# Mutational analysis of a minibinder against a YgiT-type zinc finger protein

The starting design is an 82-residue helical minibinder directed at a YgiT-type zinc finger protein, of which the sequence here may be a single domain. All complexes are models, and the binding outcomes drawn from them are predictions rather than measurements.

Target: MNSIPFEKCPVCGGDLIEKQVEKVLRGGVNTAVLKVCAEVCLRCGERLYSQETVRKFEQIRSKLERKETAEFQEIGVSYQVA

Starting design: SDFDFLIDEESLKELLEALKSGDEEKIAEVASKAIKELKKNIEKDYAIQYLAYVLLELAEKNGVKISSEEISKIMRAAYNNS

Computed backbone of the complex, before any changes:
């Protein structure tokens, strides 16, 4: 029973297509970037993720908050602007 | 699991009690409250979907019978109010 619950975009009723998207996740002061499959609305750009993908997002976000980033590949630096 | 729940224990209890009631209007009301709190903590683009999957998981773990179609109906109400 772990399907995406919408046949059409829940925001605008537009058609959905499945494609790979880039997602940026923030946890605490850390950020991670990953590519995932999502259903994307052709009309408004709303993204719908599977249950597995949402669980993955929260696992990654939690690791970012806990600074458990050893398994992640470093790709850049973020700065705080004073 | 490897991550903390984003929804606090009191809110999870309210969601479960609403699920057990079988009252779709009550479930939608408690869900809307939980979504508002979630949007303070996780990225807005998947907050409603996160709650939909939490509801499915709570129902499954507690033997509550609710279909993904019923969850989808409740979540569409949340999209319409956001």
């Amino acid at each position: 029973m772990n399907s995406i619950p919408f046949e059409k975009c829940p925001v605008c009723g537009g058609d959905l297509i499945e494609k790979q998207v880039e997602k940026v996740l923030r946890g605490g002061v850390n950020t991670a970037v990953l590519k995932v499959c999502a259903e994307v609305c052709l009309r408004c750009g709303e993204r719908l993720y599977s249950q597995e993908t949402v669980r993955k997002f929260e696992q990654i976000r939690s690791k970012l908050e806990r600074k458990e980033t050893a398994e992640f590949q470093e790709i850049g630096v973020s700065y705080q602007v004073a | 699991s490897d991550f903390d729940f984003l929804i606090d224990e009191e809110s999870l209890k309210e969601l479960l009690e609403a699920l057990k009631s079988g009252d779709e209007e009550k479930i939608a009301e408690v869900a809307s409250k939980a979504i508002k709190e979630l949007k303070k903590n996780i990225e807005k683009d998947y907050a409603i979907q996160y709650l939909a999957y939490v509801l499915l998981e709570l129902a499954e773990k507690n033997g509550v019978k609710i279909s993904s179609e019923e969850i989808s109906k409740i979540m569409r109400a949340a999209y319409n109010n956001s």

Binder loop residue Y46 lies among target K23, L25, Y49, V54, F57 and E58, and hydrogen bonds to E58. Its neighbors E43 and D45 form salt bridges with target K23, while binder L6 and I42 rest against target E58. On binder helix 3, Q49 hydrogen bonds to the backbone of target R47 and Y49, Y50 covers target V54 and E58, and Y53 bonds to the backbone of target Y49 and Q51. From helix 4, Y79 reaches target P10 and V11.

This design is the first lead, and each variant is built on and compared with the current lead. Mutations always refer to the binder.

## E43F and Y53Q

Predicted binding is much weaker with E43F and Y53Q. The variant has no reliable pose, so only the old contacts offer clues. Phenylalanine cannot keep the salt bridge to target K23, and glutamine lacks the ring that lay across target S50, Q51 and V54. Either loss could contribute.

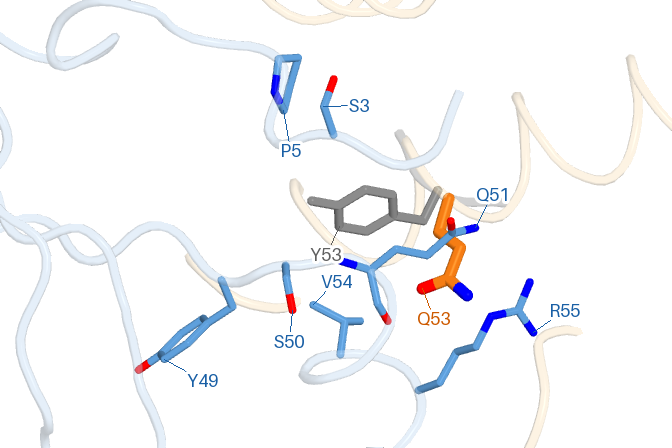
Y53Q overlaid on the earlier pose near target Y49, S50, Q51 and V54, with the old side chain gray, the new one orange and target residues blue. In every panel, a dashed line is a polar contact in that particular model; the text counts only contacts that most of the models share.

## D2N, Q49D and S67T

The combination of D2N, Q49D and S67T ranks lower. Its placement is uncertain. Of the original residues, only Q49 engaged the target steadily, touching L48 and bonding to the backbone on either side. Aspartate is shorter and lacks a side-chain hydrogen-bond donor, but its effect cannot be separated from the two loop mutations.

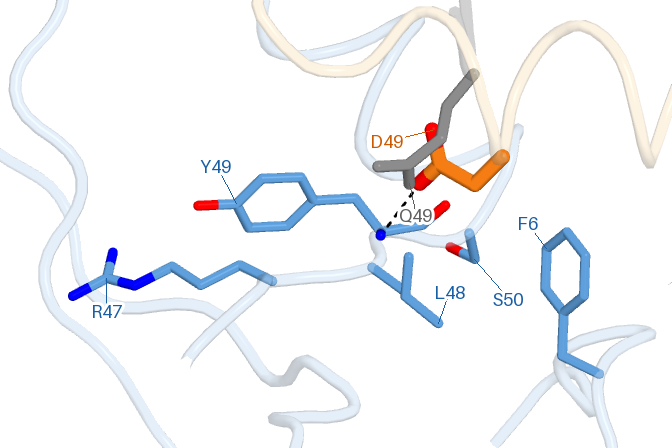
Q49D beside target R47, L48 and Y49.

## E69K

E69K is computed to be unfavorable. The glutamate on helix 4 had no lasting target contact, whereas the lysine touches target E7. Although these charges are complementary, the new contact does not explain the decline.

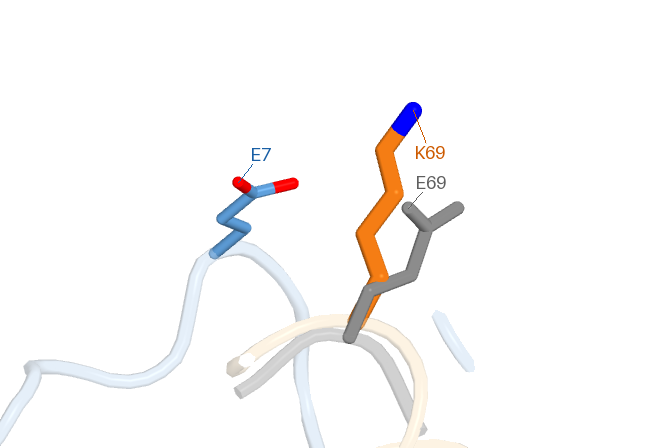
E69K near target E7, with the old binder superposed on the new pose.

## L6E, D45Q and S72A

With L6E, D45Q and S72A, the modelled interaction gets far weaker. No dependable pose emerges. L6E places an acid where leucine met target E58, risking repulsion, and D45Q removes a charge paired with target K23. S72 on helix 4 only grazed target F6, so the loop mutations are the likelier causes.

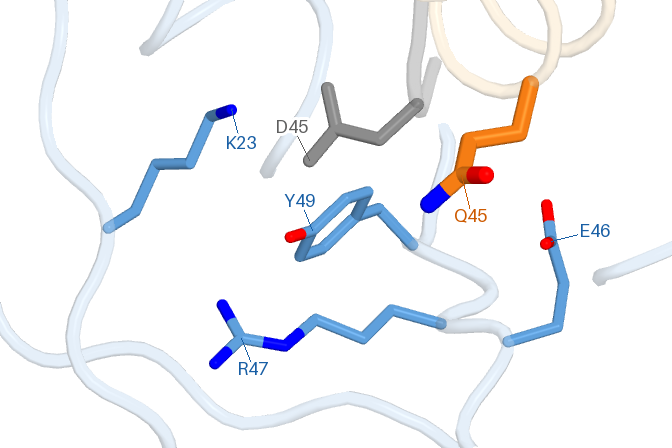
D45Q laid onto the earlier pose, near target K23, E46 and R47.

## E43P

E43P alone is predicted to weaken binding sharply. Proline gives up the salt bridge to target K23 and restricts the backbone of the loop carrying Y46. The model cannot place this variant with confidence, which suggests that the starting design relies on that charge pair or on the loop's freedom to adjust.

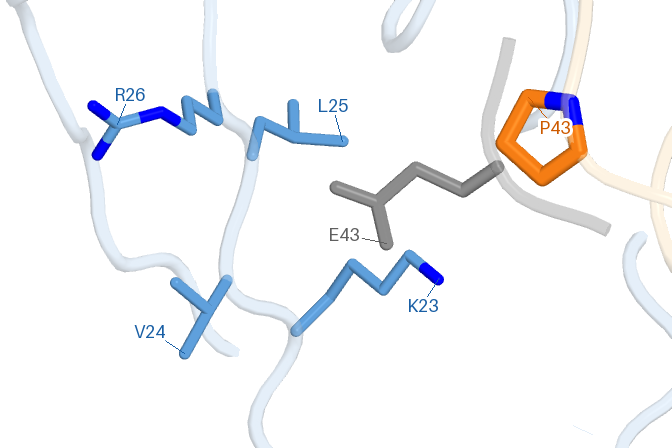
E43P alongside target K23, V24 and L25.

## K73A

The K73A variant ranks lower. Neither lysine nor alanine at this helix 4 position contacts the target consistently, and elsewhere binder F5 gains a contact with target E58. The contacts leave the result unexplained, and the starting design remains the current lead.

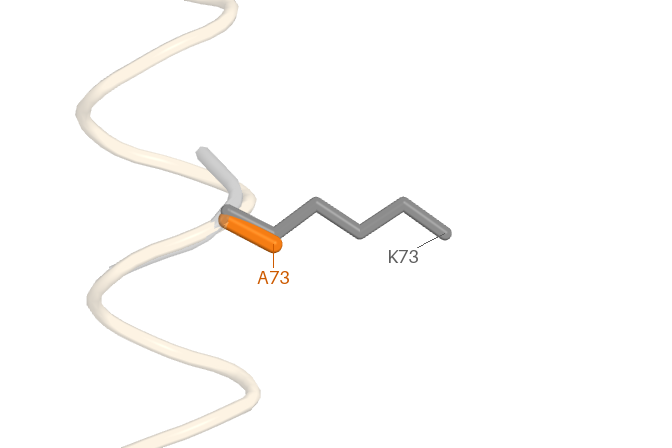
K73A with the old binder superposed on the new pose, and no target residue close enough to draw.

## Y50F, I71M and Y79H

Together, Y50F, I71M and Y79H are predicted to strengthen binding. On helix 4, I71 had no regular contact, but the longer, flexible methionine reaches target P5 and F6. Binder Q49 and A52 also meet F6, and binder I48 meets target P10.

The other substitutions lose contact: F50 only brushes target V54 and leaves E58, while H79 keeps target V11 but not P10. Burial of the nonpolar patch around F6 plausibly outweighs this, though no mutation is tested alone. All three carry forward.

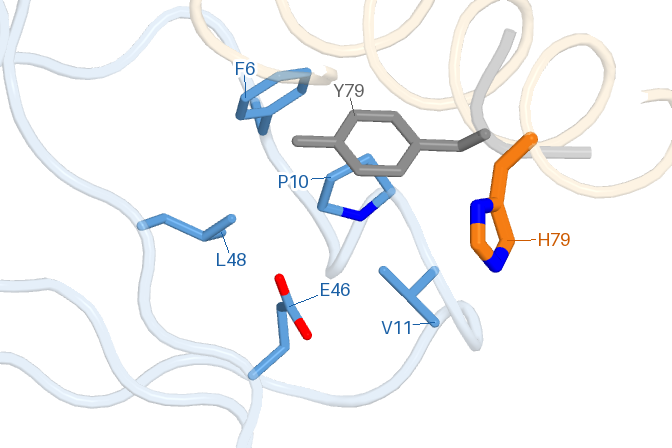
Y79H near target P10 and V11.

## E43D, Y46R and M71E

E43D, Y46R and M71E rank far below the current lead. The binding geometry is unresolved. Arginine replaces a ring that sat against target V54, F57 and E58, and glutamate puts a charge where methionine covered target P5 and F6. Both seem poorly matched to largely nonpolar surfaces. E43D also shortens the acid reaching target K23.

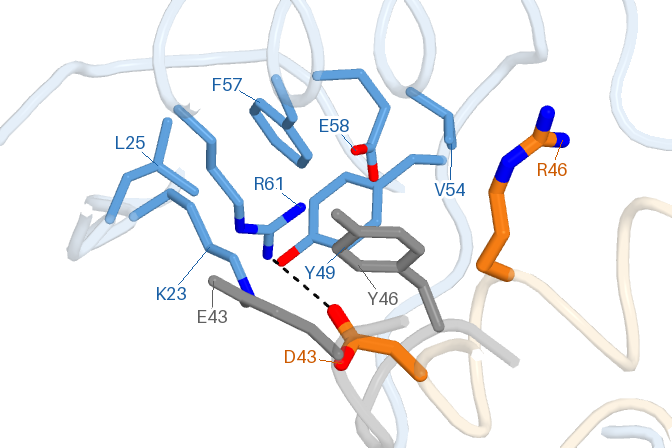
Y46R and E43D near target K23, V54, F57, E58 and R61.

## E43D, Y46D and Y53S

The set E43D, Y46D and Y53S is computed to be strongly unfavorable. Again, no trustworthy pose results. Beyond shortening residue 43, it swaps two tyrosines for small polar residues. D46 would bring a negative charge toward target E58, and S53 could hardly span target P5, S50 and Q51 as the ring did.

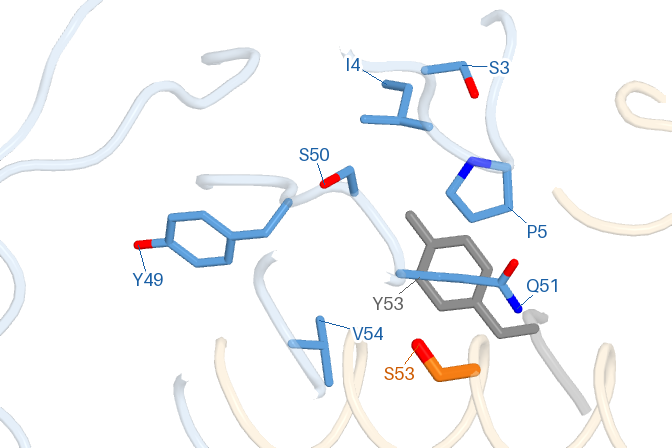
Y53S beside target P5, Y49, S50 and Q51.

## E43P, S72T and R76H

Predicted binding is stronger with E43P, S72T and R76H, and this variant becomes the current lead. P43 loses the salt bridge to target K23 but still touches R61, to which binder N41 gains a backbone hydrogen bond.

On helix 4, T72 retains serine's bond to the backbone of target E7 and rests against K8 instead of bonding to it. R76 had bonded to the backbone of target C9 and stretched along P10 to G13; the compact histidine bonds to the backbone of P10 and V11. Binder S68 gains contact with target E7, while I48 leaves target P10 and Q49 loses its bond to target R47.

E43P alone was very unfavorable in the starting design, so its effect appears to depend on context. A better-seated helix 4 may make the salt bridge dispensable.

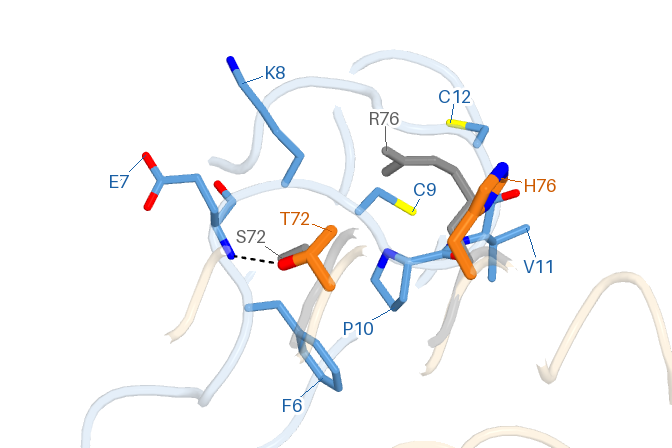
R76H and S72T along target E7 through C12.

## D45K, Y53F and E57Q

The modelled interaction weakens greatly with D45K, Y53F and E57Q. The variant cannot be positioned reliably. D45K turns a salt bridge with target K23 into a likely repulsion, Y53F removes the hydroxyl available to the backbone of target Y49 and Q51, and E57Q neutralizes a helix 3 residue bonded to Q51. Their separate costs are unknown.

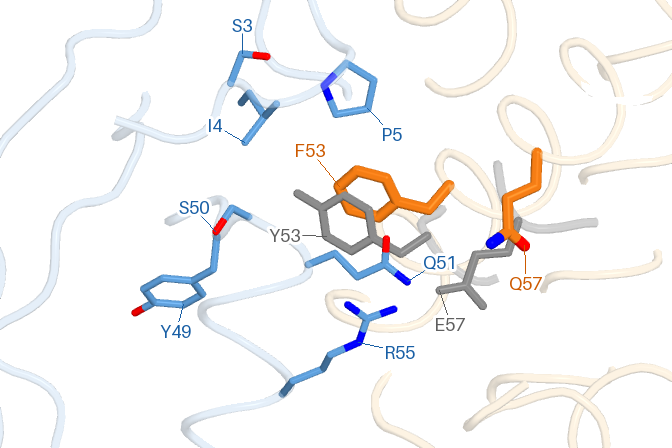
Y53F and E57Q near target Y49, S50, Q51 and R55.

## F3H, I42V and H79N

A variant carrying F3H, I42V and H79N ranks much lower. Each replacement is smaller, and each retreats from the target. H3 loses phenylalanine's contacts with target Q51, V54 and R55, V42 no longer reaches target E58, and N79 only skims target P10 and V11.

The binder also loses its contacts from N41 and P43 to target R61 and a salt bridge from D2 to target R55, while D45 approaches the like-charged target E46. Restored contacts at I48 and Q49 apparently do not compensate.

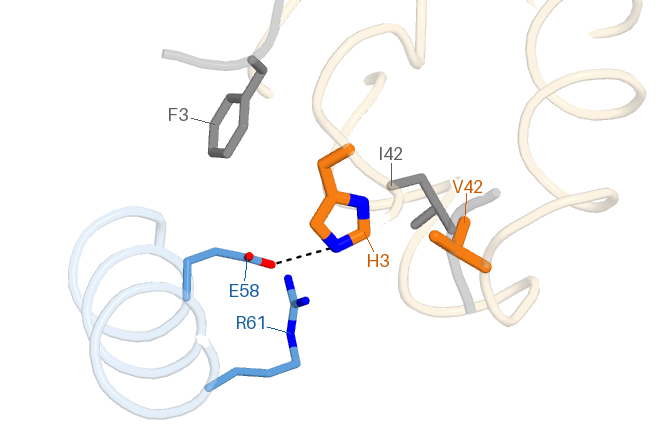
F3H and I42V with target E58 and R61, the old binder overlaid on the new pose.

## Y46F, A52L and E57A

Y46F, A52L and E57A are predicted to weaken binding substantially. No convincing pose is found. Phenylalanine lacks the hydroxyl with which Y46 can bond to target E58 and R61, and alanine cannot maintain the bond from E57 to target Q51. Leucine may also crowd target F6, where A52 already fits.

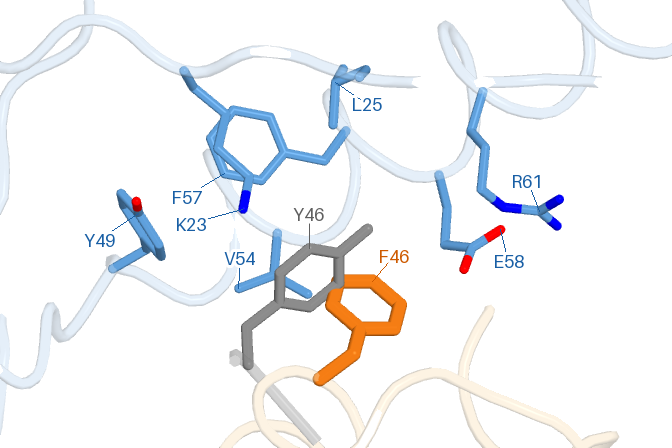
Y46F among target K23, V54, F57, E58 and R61.

## Y46R and Y53H

Predicted binding is far weaker for Y46R with Y53H. R46 forms a salt bridge with target E58, but sits close to the positive R61 and abandons the tyrosine's contacts with target K23, Y49, V54 and F57. H53 bonds to target Q51 and touches R55, giving up P5, S50 and the backbone bonds.

Binder D45 also nears target E46, and the D2 salt bridge and N41 backbone bond disappear. The new polar contacts seem a poor exchange for rings that both cover surface and hydrogen bond.

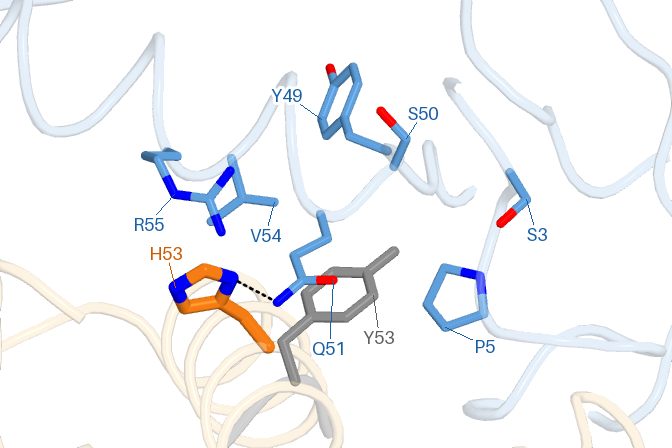
Y53H near target Y49, S50, Q51 and R55.

## F3I, L6F and Y53F

F3I, L6F and Y53F together are computed to be unfavorable. F53 still lies against target P5, S50 and Q51 and adds V54, but loses the backbone hydrogen bonds. I3 lets go of target Q51, V54 and R55, and F6 in the binder loses leucine's marginal contact with target E58. The missing hydroxyl at 53 and the missing ring at 3 are both plausible causes.

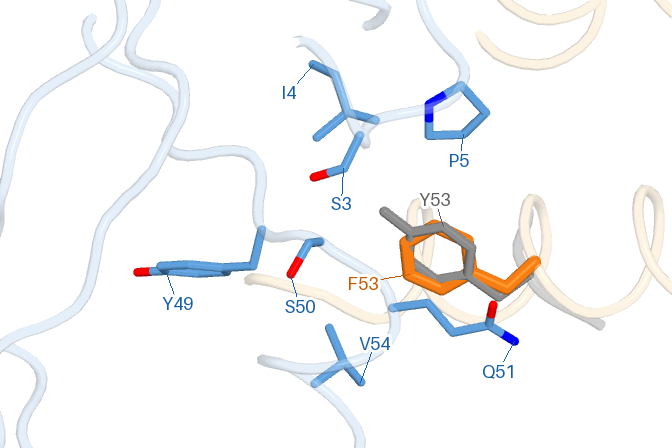
Y53F beside target P5, Y49, S50, Q51 and V54.

## S68K

With S68K, the modelled interaction gets stronger. Serine on helix 4 touched target F6 and E7 and shared a backbone hydrogen bond with E7. Lysine trades that bond for bonds to target S3 and the backbone of I4, and lies along P5, F6 and E7. Binder I48 gains contact with target F6, while Y46 leaves target K23.

Lysine probably suits this loop because its long aliphatic stem covers nonpolar surface while its amine reaches polar groups beyond. S68K joins the current lead.

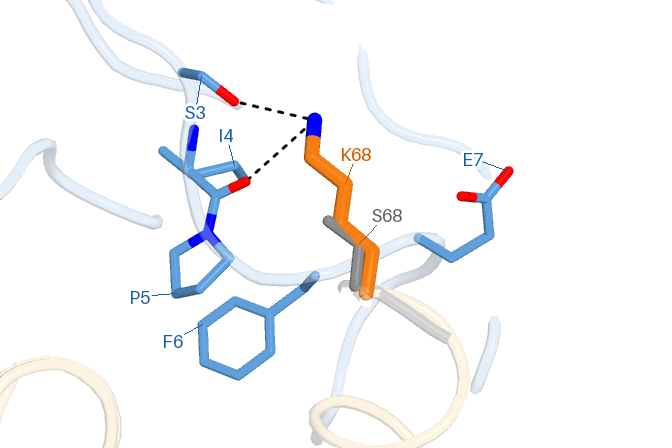
S68K along target S3, I4, P5, F6 and E7.

## N41K and Q49D

The pair N41K and Q49D ranks higher and is carried forward. The contacts do not show why: residue 41 on helix 2 keeps its backbone bond to target R61, and residue 49 still touches target L48 and bonds to the backbone of Y49. Q49D earlier appeared in a lower-ranking variant, but with different partners and before the bond to target R47 had lapsed.

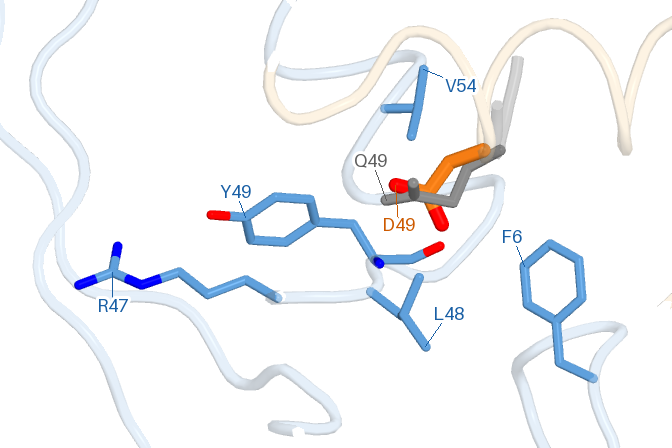
Q49D near target F6, L48 and Y49.

## Y46F, D49P and L56W

Y46F, D49P and L56W are computed to be highly unfavorable. F46 keeps most of the tyrosine's neighbors but no longer bonds to target E58 or R61. P49 touches target V54 in place of L48 and loses the bond to the Y49 backbone, and binder K41 loses its bond to target R61. W56 on helix 3 meets target P5 just as leucine did, and A52 now touches it too. Nonpolar contact apparently cannot replace the lost hydrogen bonds.

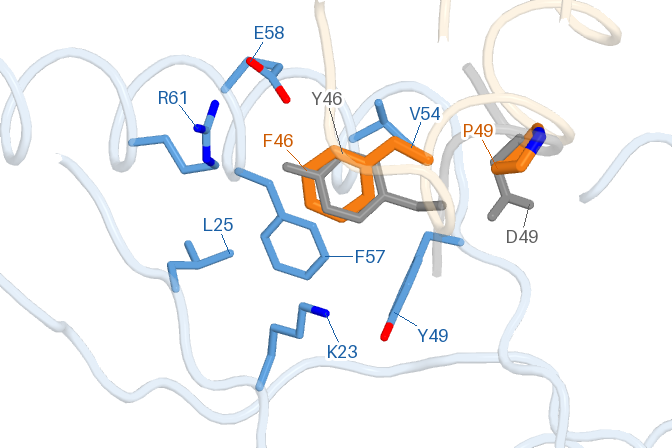
Y46F and D49P near target Y49, V54, E58 and R61.

## H76R

Predicted binding is essentially unchanged by the reversion H76R. Both residues touch target P10. Histidine bonds to the backbone of target P10 and V11, whereas arginine touches C12 and bonds to its backbone. Either donor seems adequate, suggesting that R76H alone does not account for the earlier gain. H76 is retained.

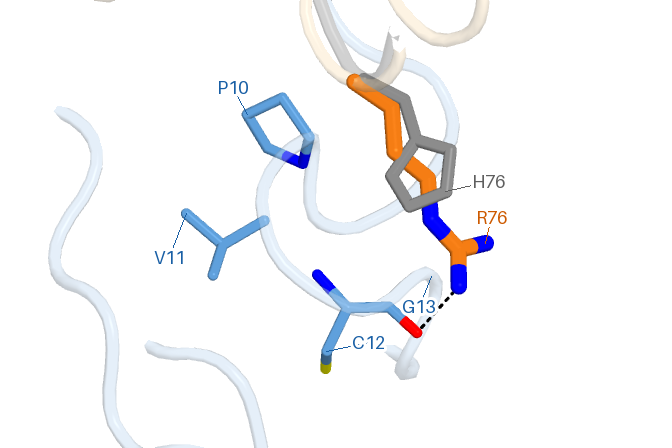
H76R beside target P10, V11 and C12.

## The final design

The best design is the lead obtained with N41K and Q49D, which also carries E43P, Y50F, S68K, I71M, S72T, R76H and Y79H. It ranks far above the starting design, and its interface is predicted with confidence.

Final design: SDFDFLIDEESLKELLEALKSGDEEKIAEVASKAIKELKKKIPKDYAIDFLAYVLLELAEKNGVKISKEEMTKIMHAAHNNS

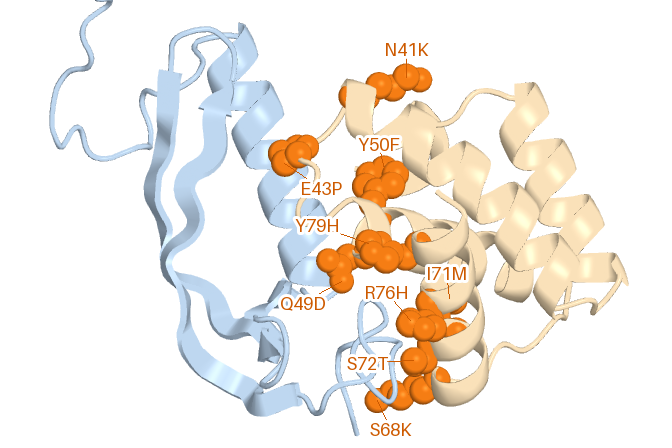
The final complex, with the target pale blue, the binder pale orange and side chains that differ from the start shown as orange spheres.

## What the target wants from a binder

The predictions favor tyrosines at binder positions 46 and 53. Y46 covers target Y49, V54 and F57 while bonding to E58 and R61, and Y53 lies over target P5, S50 and Q51 while bonding to the backbone. Every variant replacing either ranks lower, although each includes other mutations. With the same caveat, the models prefer an aromatic F3 against target Q51, V54 and R55, an acidic D45 opposite target K23, and E57 as a partner for target Q51.

They also favor enclosing target P5 and F6 with nonpolar side chains, supplied by I48, A52, L56, M71 and M75. Helix 4 follows the same target loop with polar residues: a long lysine at 68, the only gain traced to a single mutation, threonine at 72, histidine or arginine at 76, and histidine at 79 against target V11. Position 49 accommodates glutamine or aspartate bonded to the backbone of target Y49.

The predictions argue against stripping the tyrosine hydroxyls, placing charges at 46 or 71, reversing the charge at 45, and shrinking the side chains at 3, 42 and 79. Proline at 43 is tolerated only alongside other changes, and even positions without steady target contact, such as 69 and 73, cannot be assumed free to vary.